# Editing a minibinder against a pyridoxamine 5'-phosphate oxidase-related FMN-binding protein

Target sequence, from the Terrabacteria group (possibly one domain of the protein): MPEQERPSQRSEPKVTRPRMPVDYGIHPLEAGGLIPWSTVTDQLVNARNYWAVTTGQGRPHAMPVWAIWLDGALYFSTDRASRKSRNLATNPEIVMHLESGDDVVILEGTAEEITDPELLARFADAHEAKYQIRPVTDGSAPIYGLRPRVVHAWLEQDFSRTATSWRFDRSG

Starting binder, 66 residues: MSEERRKLSALQEAMIRLKRELAERGESGDRAARRRMKEELRQKARELGIDPAKLRMFLDTFLDDE

Folding the sequences together gives this model.
Amino acid sequence: MPEQERPSQRSEPKVTRPRMPVDYGIHPLEAGGLIPWSTVTDQLVNARNYWAVTTGQGRPHAMPVWAIWLDGALYFSTDRASRKSRNLATNPEIVMHLESGDDVVILEGTAEEITDPELLARFADAHEAKYQIRPVTDGSAPIYGLRPRVVHAWLEQDFSRTATSWRFDRSG
Amino acid sequence: MSEERRKLSALQEAMIRLKRELAERGESGDRAARRRMKEELRQKARELGIDPAKLRMFLDTFLDDE
Repeated sequence: MPEQERPSQRSEPKVTRPRMPVDYGIHPLEAGGLIPWSTVTDQLVNARNYWAVTTGQGRPHAMPVWAIWLDGALYFSTDRASRKSRNLATNPEIVMHLESGDDVVILEGTAEEITDPELLARFADAHEAKYQIRPVTDGSAPIYGLRPRVVHAWLEQDFSRTATSWRFDRSG
Repeated sequence: MSEERRKLSALQEAMIRLKRELAERGESGDRAARRRMKEELRQKARELGIDPAKLRMFLDTFLDDE
């Protein structure tokens, strides 16, 4: 067998159908038609605006954000006193999703504040290229990363054939 | 580019200065002070001619206080 994968970067998800009512007509897993992961990552790279949903102590708060998909995670910067940041300080669970309710991508997981200087620089470079604003990376404002635990996606054109879920293990 | 990048850089620099001023006064989490900061940023964006939709996304991303 070739080299072992690094324990903290498992990328081989379990691929299934999302759990939905039987009368939605979602095809069995064996019938095929699942969305390739590369289709989802292309959508995540190419989107301009993203929704972020945070809860804190239980009430959901939804706000659009600018964000960067990079190396399997979705990153955004905000002010430390913002509602998103205050919510994440008490509950790191987050949902982020794309704009369309028809061609859907939903990410679920926990947000982590990043501090790695090389990653911060890559985020800032990509953010500046995409949005023409370079976020500060000196620690005065948090930059959060969502490495999803679960992703759901489907296409309106062929919902019953394309509905796909990915479940990623959190190593460690 | 250009003029849009220059305008957005000016808006971001204003935000950074105003946040520093709030912090120096111990007002970083003060709702009234933050509302005044956001109003100053809206006025600055109008003076700079920044697209209102882009200003909205800037504020929603960075200064989502409510």

The site on the target combines a strand carrying His61, Met63, Pro64 and Val65 with neighboring Trp66, a stretch from Ser77 to Arg86, and a patch from Glu128 to Val136. The binder's first helix lies mainly along that last patch, and its second reaches target Asp79 and Ala81. Its third helix and C-terminal tail meet the strand, Trp66 and the stretch beginning at Ser77.

Every structure and binding effect here is a prediction, presumably a reasonable guess, and none has been measured. Each candidate is built from the running best, initially the starting binder, and compared with it.

## Phe58 to Met

Changing Phe58 to Met leaves predicted affinity essentially unchanged, and the edit is not kept. This third-helix position packs against target Trp66 and Ile133 with either side chain. A flexible hydrophobic residue can apparently stand in for the aromatic ring.

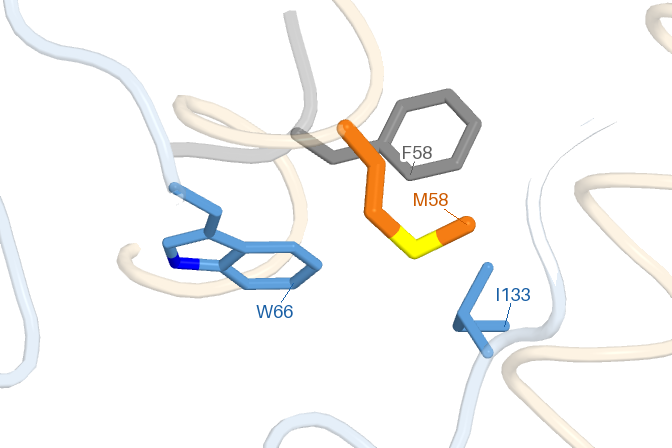
Phe58 to Met beside target Trp66 and Ile133, with the old side chain gray, the new one orange and target residues blue. Here and below, any dashes link polar atoms that lie close in one sampled model; the description keeps to bonds found in a majority of the models.

## Arg34 to Lys

Arg34 to Lys is computed to be strongly unfavorable. From the second helix, arginine forms a salt bridge with target Asp79 and rests on Ala81, whereas the lysine candidate cannot be placed reliably on the target. Both residues are positive, so the difference may lie in arginine's longer reach and its flat guanidinium group, which pairs well with a carboxylate.

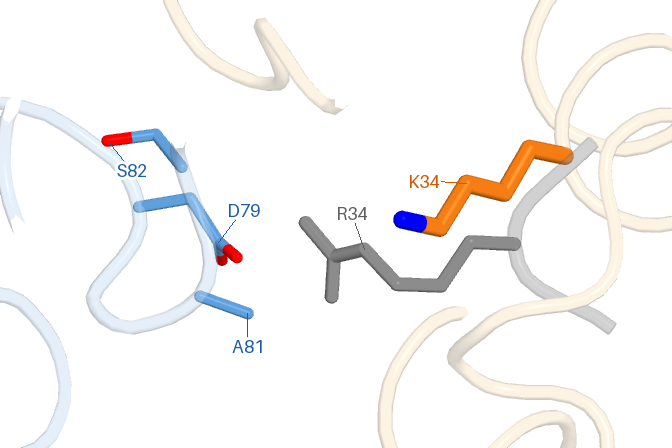
Arg34 to Lys near target Asp79, Ala81 and Ser82.

## Glu4 to Asp, Phe58 to Met, Leu63 to Glu and Asp64 to Ser

With Glu4 to Asp, Phe58 to Met, Leu63 to Glu and Asp64 to Ser together, predicted affinity is far lower. No dependable binding arrangement emerges, so only the old contacts offer clues. Glu4, in the first helix, merely grazes target Gln132, and Met58 is tolerated alone.

The tail edits are the likelier suspects, though neither is isolated. Binder Leu63 packs on target Asp79, which could repel a glutamate. Binder Asp64 hydrogen-bonds to target His61 and forms a salt bridge with Lys84, a charge pairing that serine cannot supply.

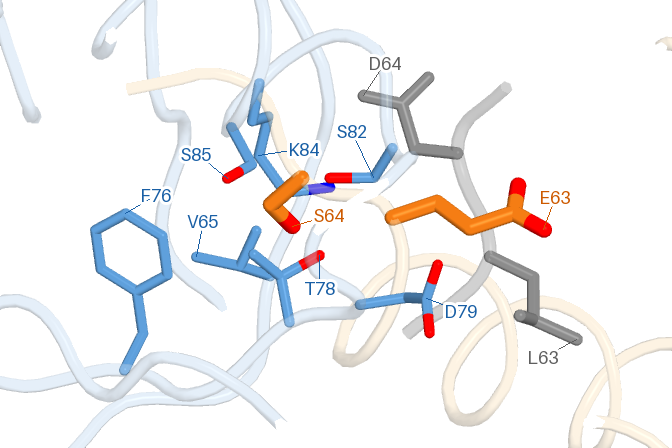
Asp64 to Ser and Leu63 to Glu, laid onto the earlier design's pose, near target Thr78, Asp79, Ser82 and Lys84.

## Glu4 to Arg

Glu4 to Arg is computed to be unfavorable. The glutamate's light touch on target Gln132 gives way to an arginine with no persistent partner. So small a loss hardly explains the result, but the charge reversal might, since target Arg48 lies nearby.

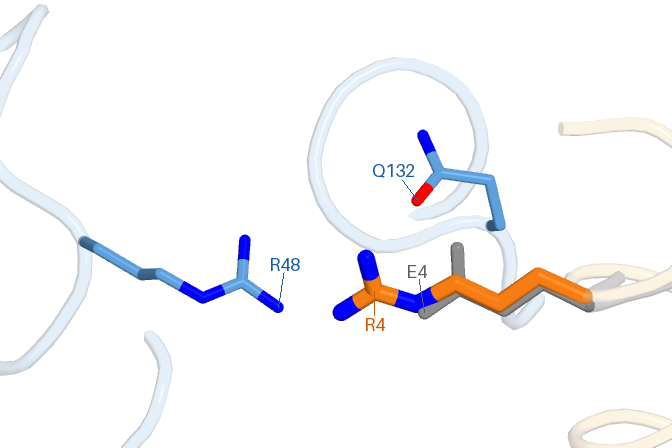
Glu4 to Arg near target Arg48 and Gln132.

## Lys19 to Asn, Thr61 to Leu, Leu63 to Lys and Asp65 to Thr

Predicted affinity is much lower for the candidate combining Lys19 to Asn, Thr61 to Leu, Leu63 to Lys and Asp65 to Thr. Its position on the target is uncertain. In the running best, first-helix Lys19 and tail Leu63 both meet target Asp79, and the backbone of binder Asp65 bonds to target Arg86.

Binder Thr61, late in the third helix, donates a hydrogen bond to the backbone of target Trp66. Leucine is bulkier and lacks the hydroxyl, which could matter, but the blame cannot be assigned to one edit.

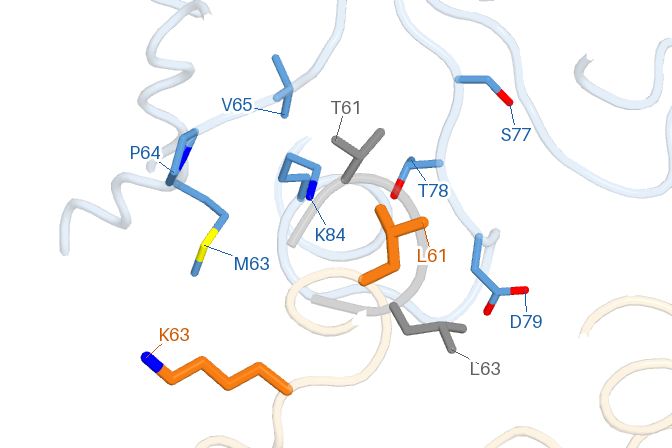
Thr61 to Leu and Leu63 to Lys, laid onto the earlier design's pose, near target Pro64, Val65, Asp79 and Lys84.

## Gln12 to Leu

Gln12 to Leu is computed to be highly unfavorable. In the first helix, glutamine packs on target Ile133 and hydrogen-bonds to the backbone of Arg134. Leucine only brushes both, and the binder's tail also loses its bonds to target Arg83 and Arg86. The position seems to need a polar tip that can reach the target's backbone.

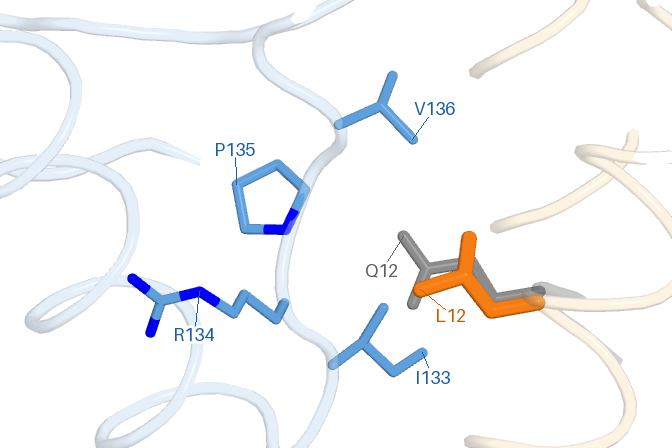
Gln12 to Leu beside target Ile133, Arg134, Pro135 and Val136.

## Lys54 to Thr

Lys54 to Thr gives higher predicted affinity, and this candidate becomes the running best. Both residues pack on target Trp66 from the third helix, while binder Lys19 gains packing against target Asp79. The contacts say little about the cause. Possibly a compact, neutral side chain settles against the indole more readily than a long, mobile one.

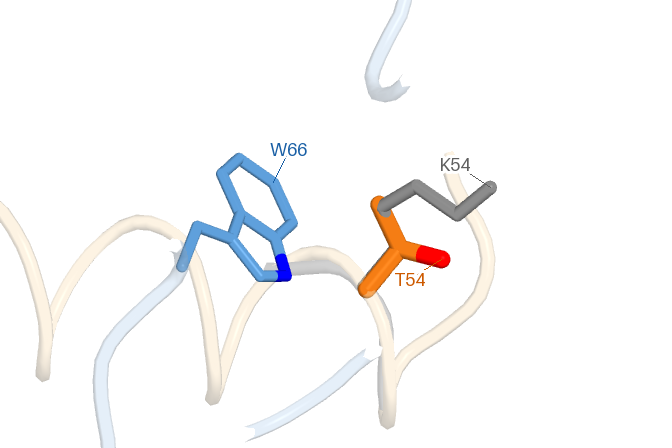
Lys54 to Thr beside target Trp66.

## Asp65 to Pro

For Asp65 to Pro, predicted affinity is lower. The backbone bond from this tail position to target Arg86 disappears, as does the one from binder Glu66 to target Arg83. Proline restricts the backbone and has no amide hydrogen, so it may keep the tail from lying comfortably along the target.

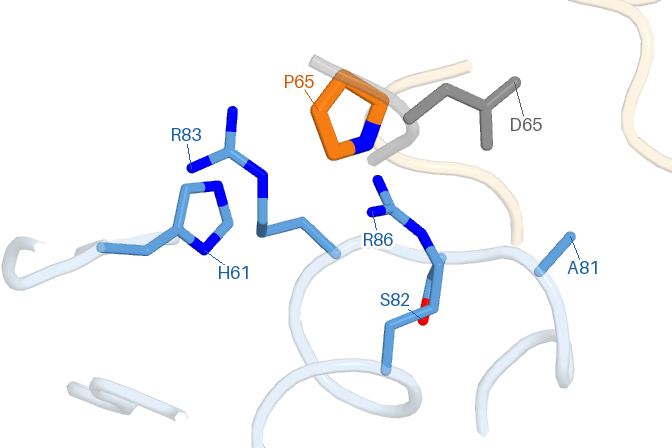
Asp65 to Pro near target Ser82, Arg83 and Arg86.

## Arg5 to Asn

Arg5 to Asn is computed to be unfavorable. This first-helix arginine packs on target Glu128 and Gln132 and forms a salt bridge with the glutamate. Asparagine retains only the packing on Gln132, probably because it lacks both the length and the charge to engage Glu128.

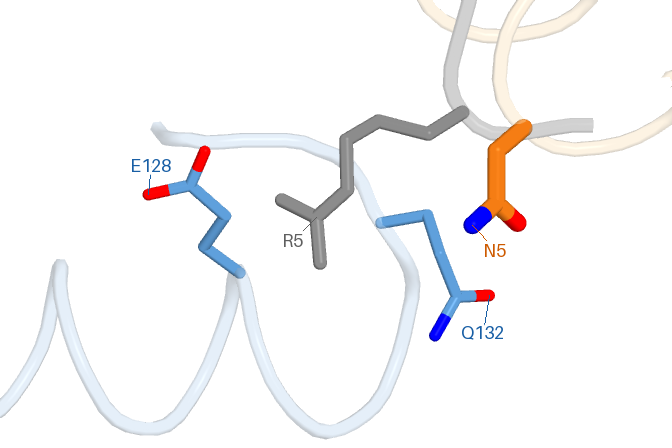
Arg5 to Asn beside target Glu128 and Gln132.

## Arg34 to His, Met57 to Val, Thr61 to Leu and Leu63 to Asn

Combining Arg34 to His, Met57 to Val, Thr61 to Leu and Leu63 to Asn makes predicted affinity far lower. No trustworthy complex results. The edits remove the arginine that pairs with target Asp79, the leucine that packs on it, and the hydroxyl that bonds to target Trp66's backbone. They also shorten third-helix Met57, which spreads across target Asn49, Pro64, Val65 and Trp66. Given the result with Lys34, losing the arginine might suffice, but the effects cannot be separated.

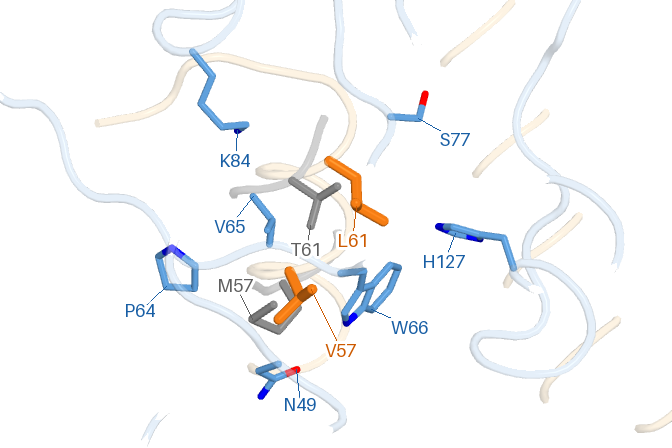
Thr61 to Leu and Met57 to Val, laid onto the earlier design's pose, near target Asn49, Pro64, Val65 and Trp66.

## Gln12 to Tyr, Ile16 to Leu, Gly29 to Glu and Asp60 to Tyr

Together, Gln12 to Tyr, Ile16 to Leu, Gly29 to Glu and Asp60 to Tyr are computed to be favorable, and all four enter the running best. Binder Tyr12 keeps the packing on target Ile133, adds Pro135, and hydrogen-bonds to the backbone of Val136 instead of Arg134. Like glutamine, it has the polar tip that leucine lacks. One turn along the helix, Leu16 packs on target Val136, which the isoleucine only skims.

Binder Glu29, in the loop after the first helix, lightly touches target Ala81, and binder Arg31 no longer sits close to the like charge of target Arg86. In the third helix, Tyr60 keeps the aspartate's contacts with target Met63, Pro64 and Lys84. Fuller packing along the first helix is a plausible explanation, but the credit belongs to the group.

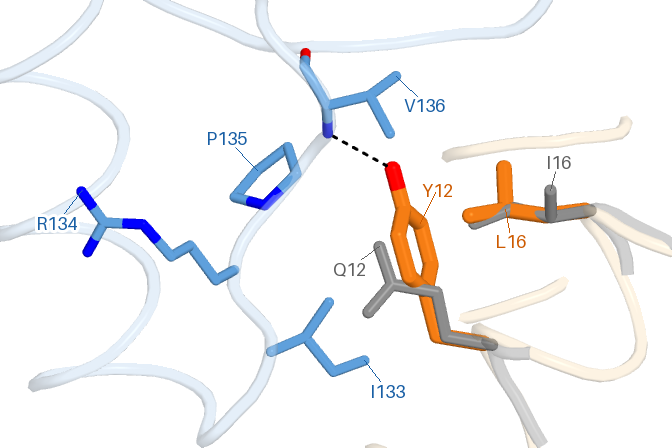
Gln12 to Tyr and Ile16 to Leu beside target Ile133, Arg134, Pro135 and Val136.

## Asp65 to Gly

Asp65 to Gly is computed to be about neutral and is not adopted. Glycine gives up the backbone bond to target Arg86 and just grazes Met63, while binder Asp64 shifts from target His61 toward Ser82. The Arg86 bond thus looks dispensable, suggesting that proline's cost here comes from its constrained backbone.

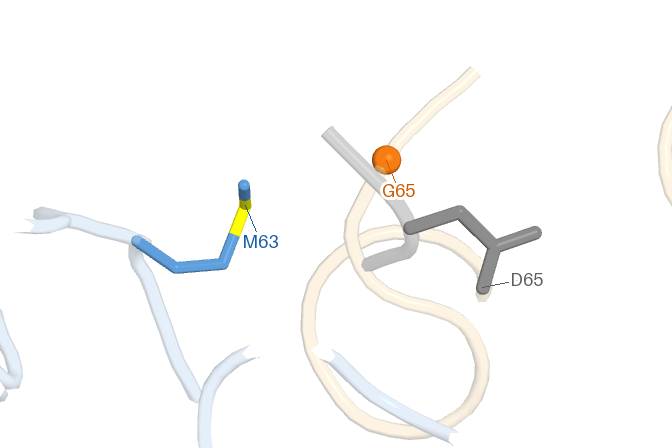
Asp65 to Gly near target Met63, with the old binder laid onto the new pose.

## Lys19 to Val

Predicted affinity is higher with Lys19 to Val, which joins the running best. Valine replaces the lysine's salt bridge to target Asp79 with simple packing. Meanwhile, binder Arg34 gains contact with target Ala81, and binder Phe62 gains packing and a backbone bond with target Thr78. Arg34 already pairs with Asp79, so a second positive charge may add little, and a smaller residue may let its neighbors seat more closely.

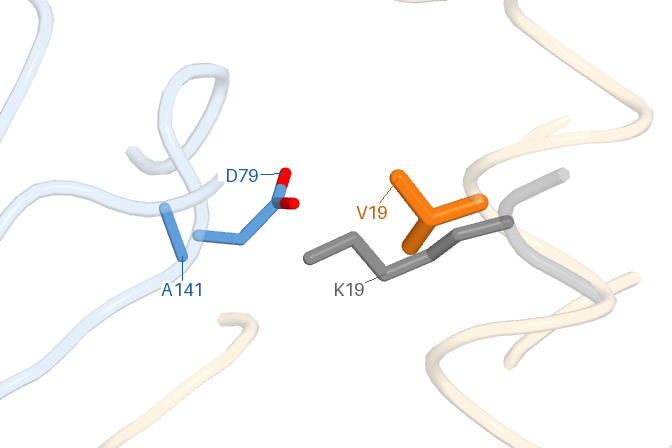
Lys19 to Val near target Asp79 and Ala141.

## Ser2 to Tyr, Glu29 to Asp, Phe58 to Glu and Asp65 to Glu

The set of Ser2 to Tyr, Glu29 to Asp, Phe58 to Glu and Asp65 to Glu is computed to be very unfavorable. Near the binder's N terminus, Tyr2 loses serine's faint contact with target Gln132. Asp29 still brushes target Ala81, and Glu65 keeps the bond to target Arg86.

Binder Glu58 holds on to target Trp66 but loses Ile133. The whole binder shifts, and its Leu8 leaves target Gln132 and Ile133. A charge in the hydrophobic spot that accepts Phe or Met is a likely cause, though it is not tested alone.

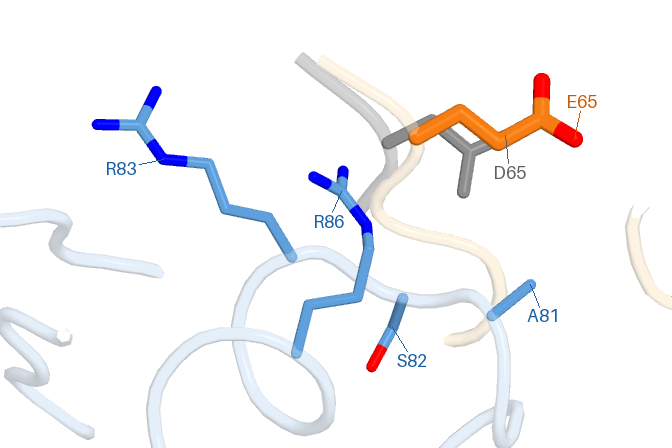
Asp65 to Glu near target Ala81, Ser82, Arg83 and Arg86.

## Ser2 to Asp, Glu4 to Lys, Ser9 to Leu and Tyr60 to Glu

Ser2 to Asp, Glu4 to Lys, Ser9 to Leu and Tyr60 to Glu together yield lower predicted affinity. Asp2 and first-helix Leu9 lose the serines' marginal contacts with target Gln132, and binder Leu16 comes off target Val136. Glu60 keeps the tyrosine's partners. Binder Lys4 sits close to target Arg48, a possible repulsion that fits the result with Arg4 but need not be the whole explanation.

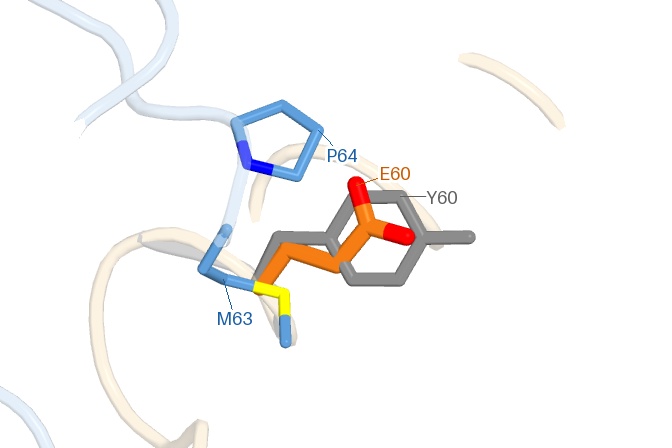
Tyr60 to Glu beside target Met63 and Pro64.

## Glu4 to Asn

With Glu4 to Asn, predicted affinity stays about level, and the running best stands. Asparagine packs on and hydrogen-bonds to target Gln132, which the glutamate scarcely reaches, but binder Leu8 loses its packing there. The changes may cancel. A neutral residue evidently serves here, so the negative charge seems unnecessary.

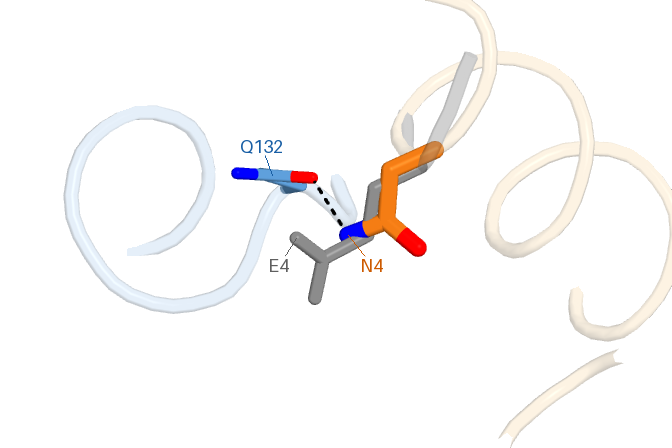
Glu4 to Asn beside target Gln132.

## The final design

The overall best carries Gln12 to Tyr, Ile16 to Leu, Lys19 to Val, Gly29 to Glu, Lys54 to Thr and Asp60 to Tyr. Its predicted affinity is far higher than the starting binder's, and its interface is modelled with confidence.

Final sequence: MSEERRKLSALYEAMLRLVRELAERGESEDRAARRRMKEELRQKARELGIDPATLRMFLYTFLDDE

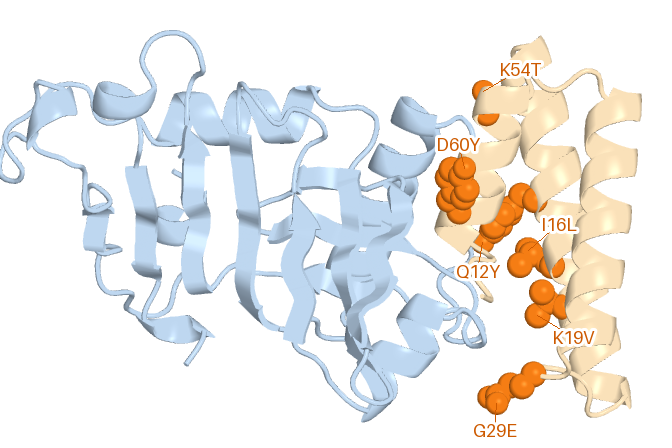
The whole final complex, with the target pale blue, the binder pale orange and side chains that differ from the start as orange spheres.

## What this target wants from a binder

Along the binder's first helix, the predictions favor a long, positive Arg5 facing target Glu128 and Gln132, and hydrophobic Leu8 and Leu16 on target Ile133 and Val136. Between those leucines, position 12 appears to need both packing and a hydrogen bond to the target's backbone, as Tyr or Gln provides. At target Asp79, they favor binder Arg34 for the salt bridge, with compact Val19 alongside.

Around target Trp66, the predictions favor Thr over Lys at binder position 54 and accept hydrophobic Phe or Met at 58. Binder Met57, Tyr60, Thr61, Phe62, Leu63 and Asp64 complete the modelled interface, supplying packing, backbone hydrogen bonds and a salt bridge to target Lys84. None is edited alone, so their individual importance is less certain.

The predictions argue against a positive charge at binder position 4, Asn at 5, Leu at 12, Lys at 34 and Pro at 65. On weaker evidence from combined edits, they also discourage a charge at 58 and replacing Thr61 with Leu.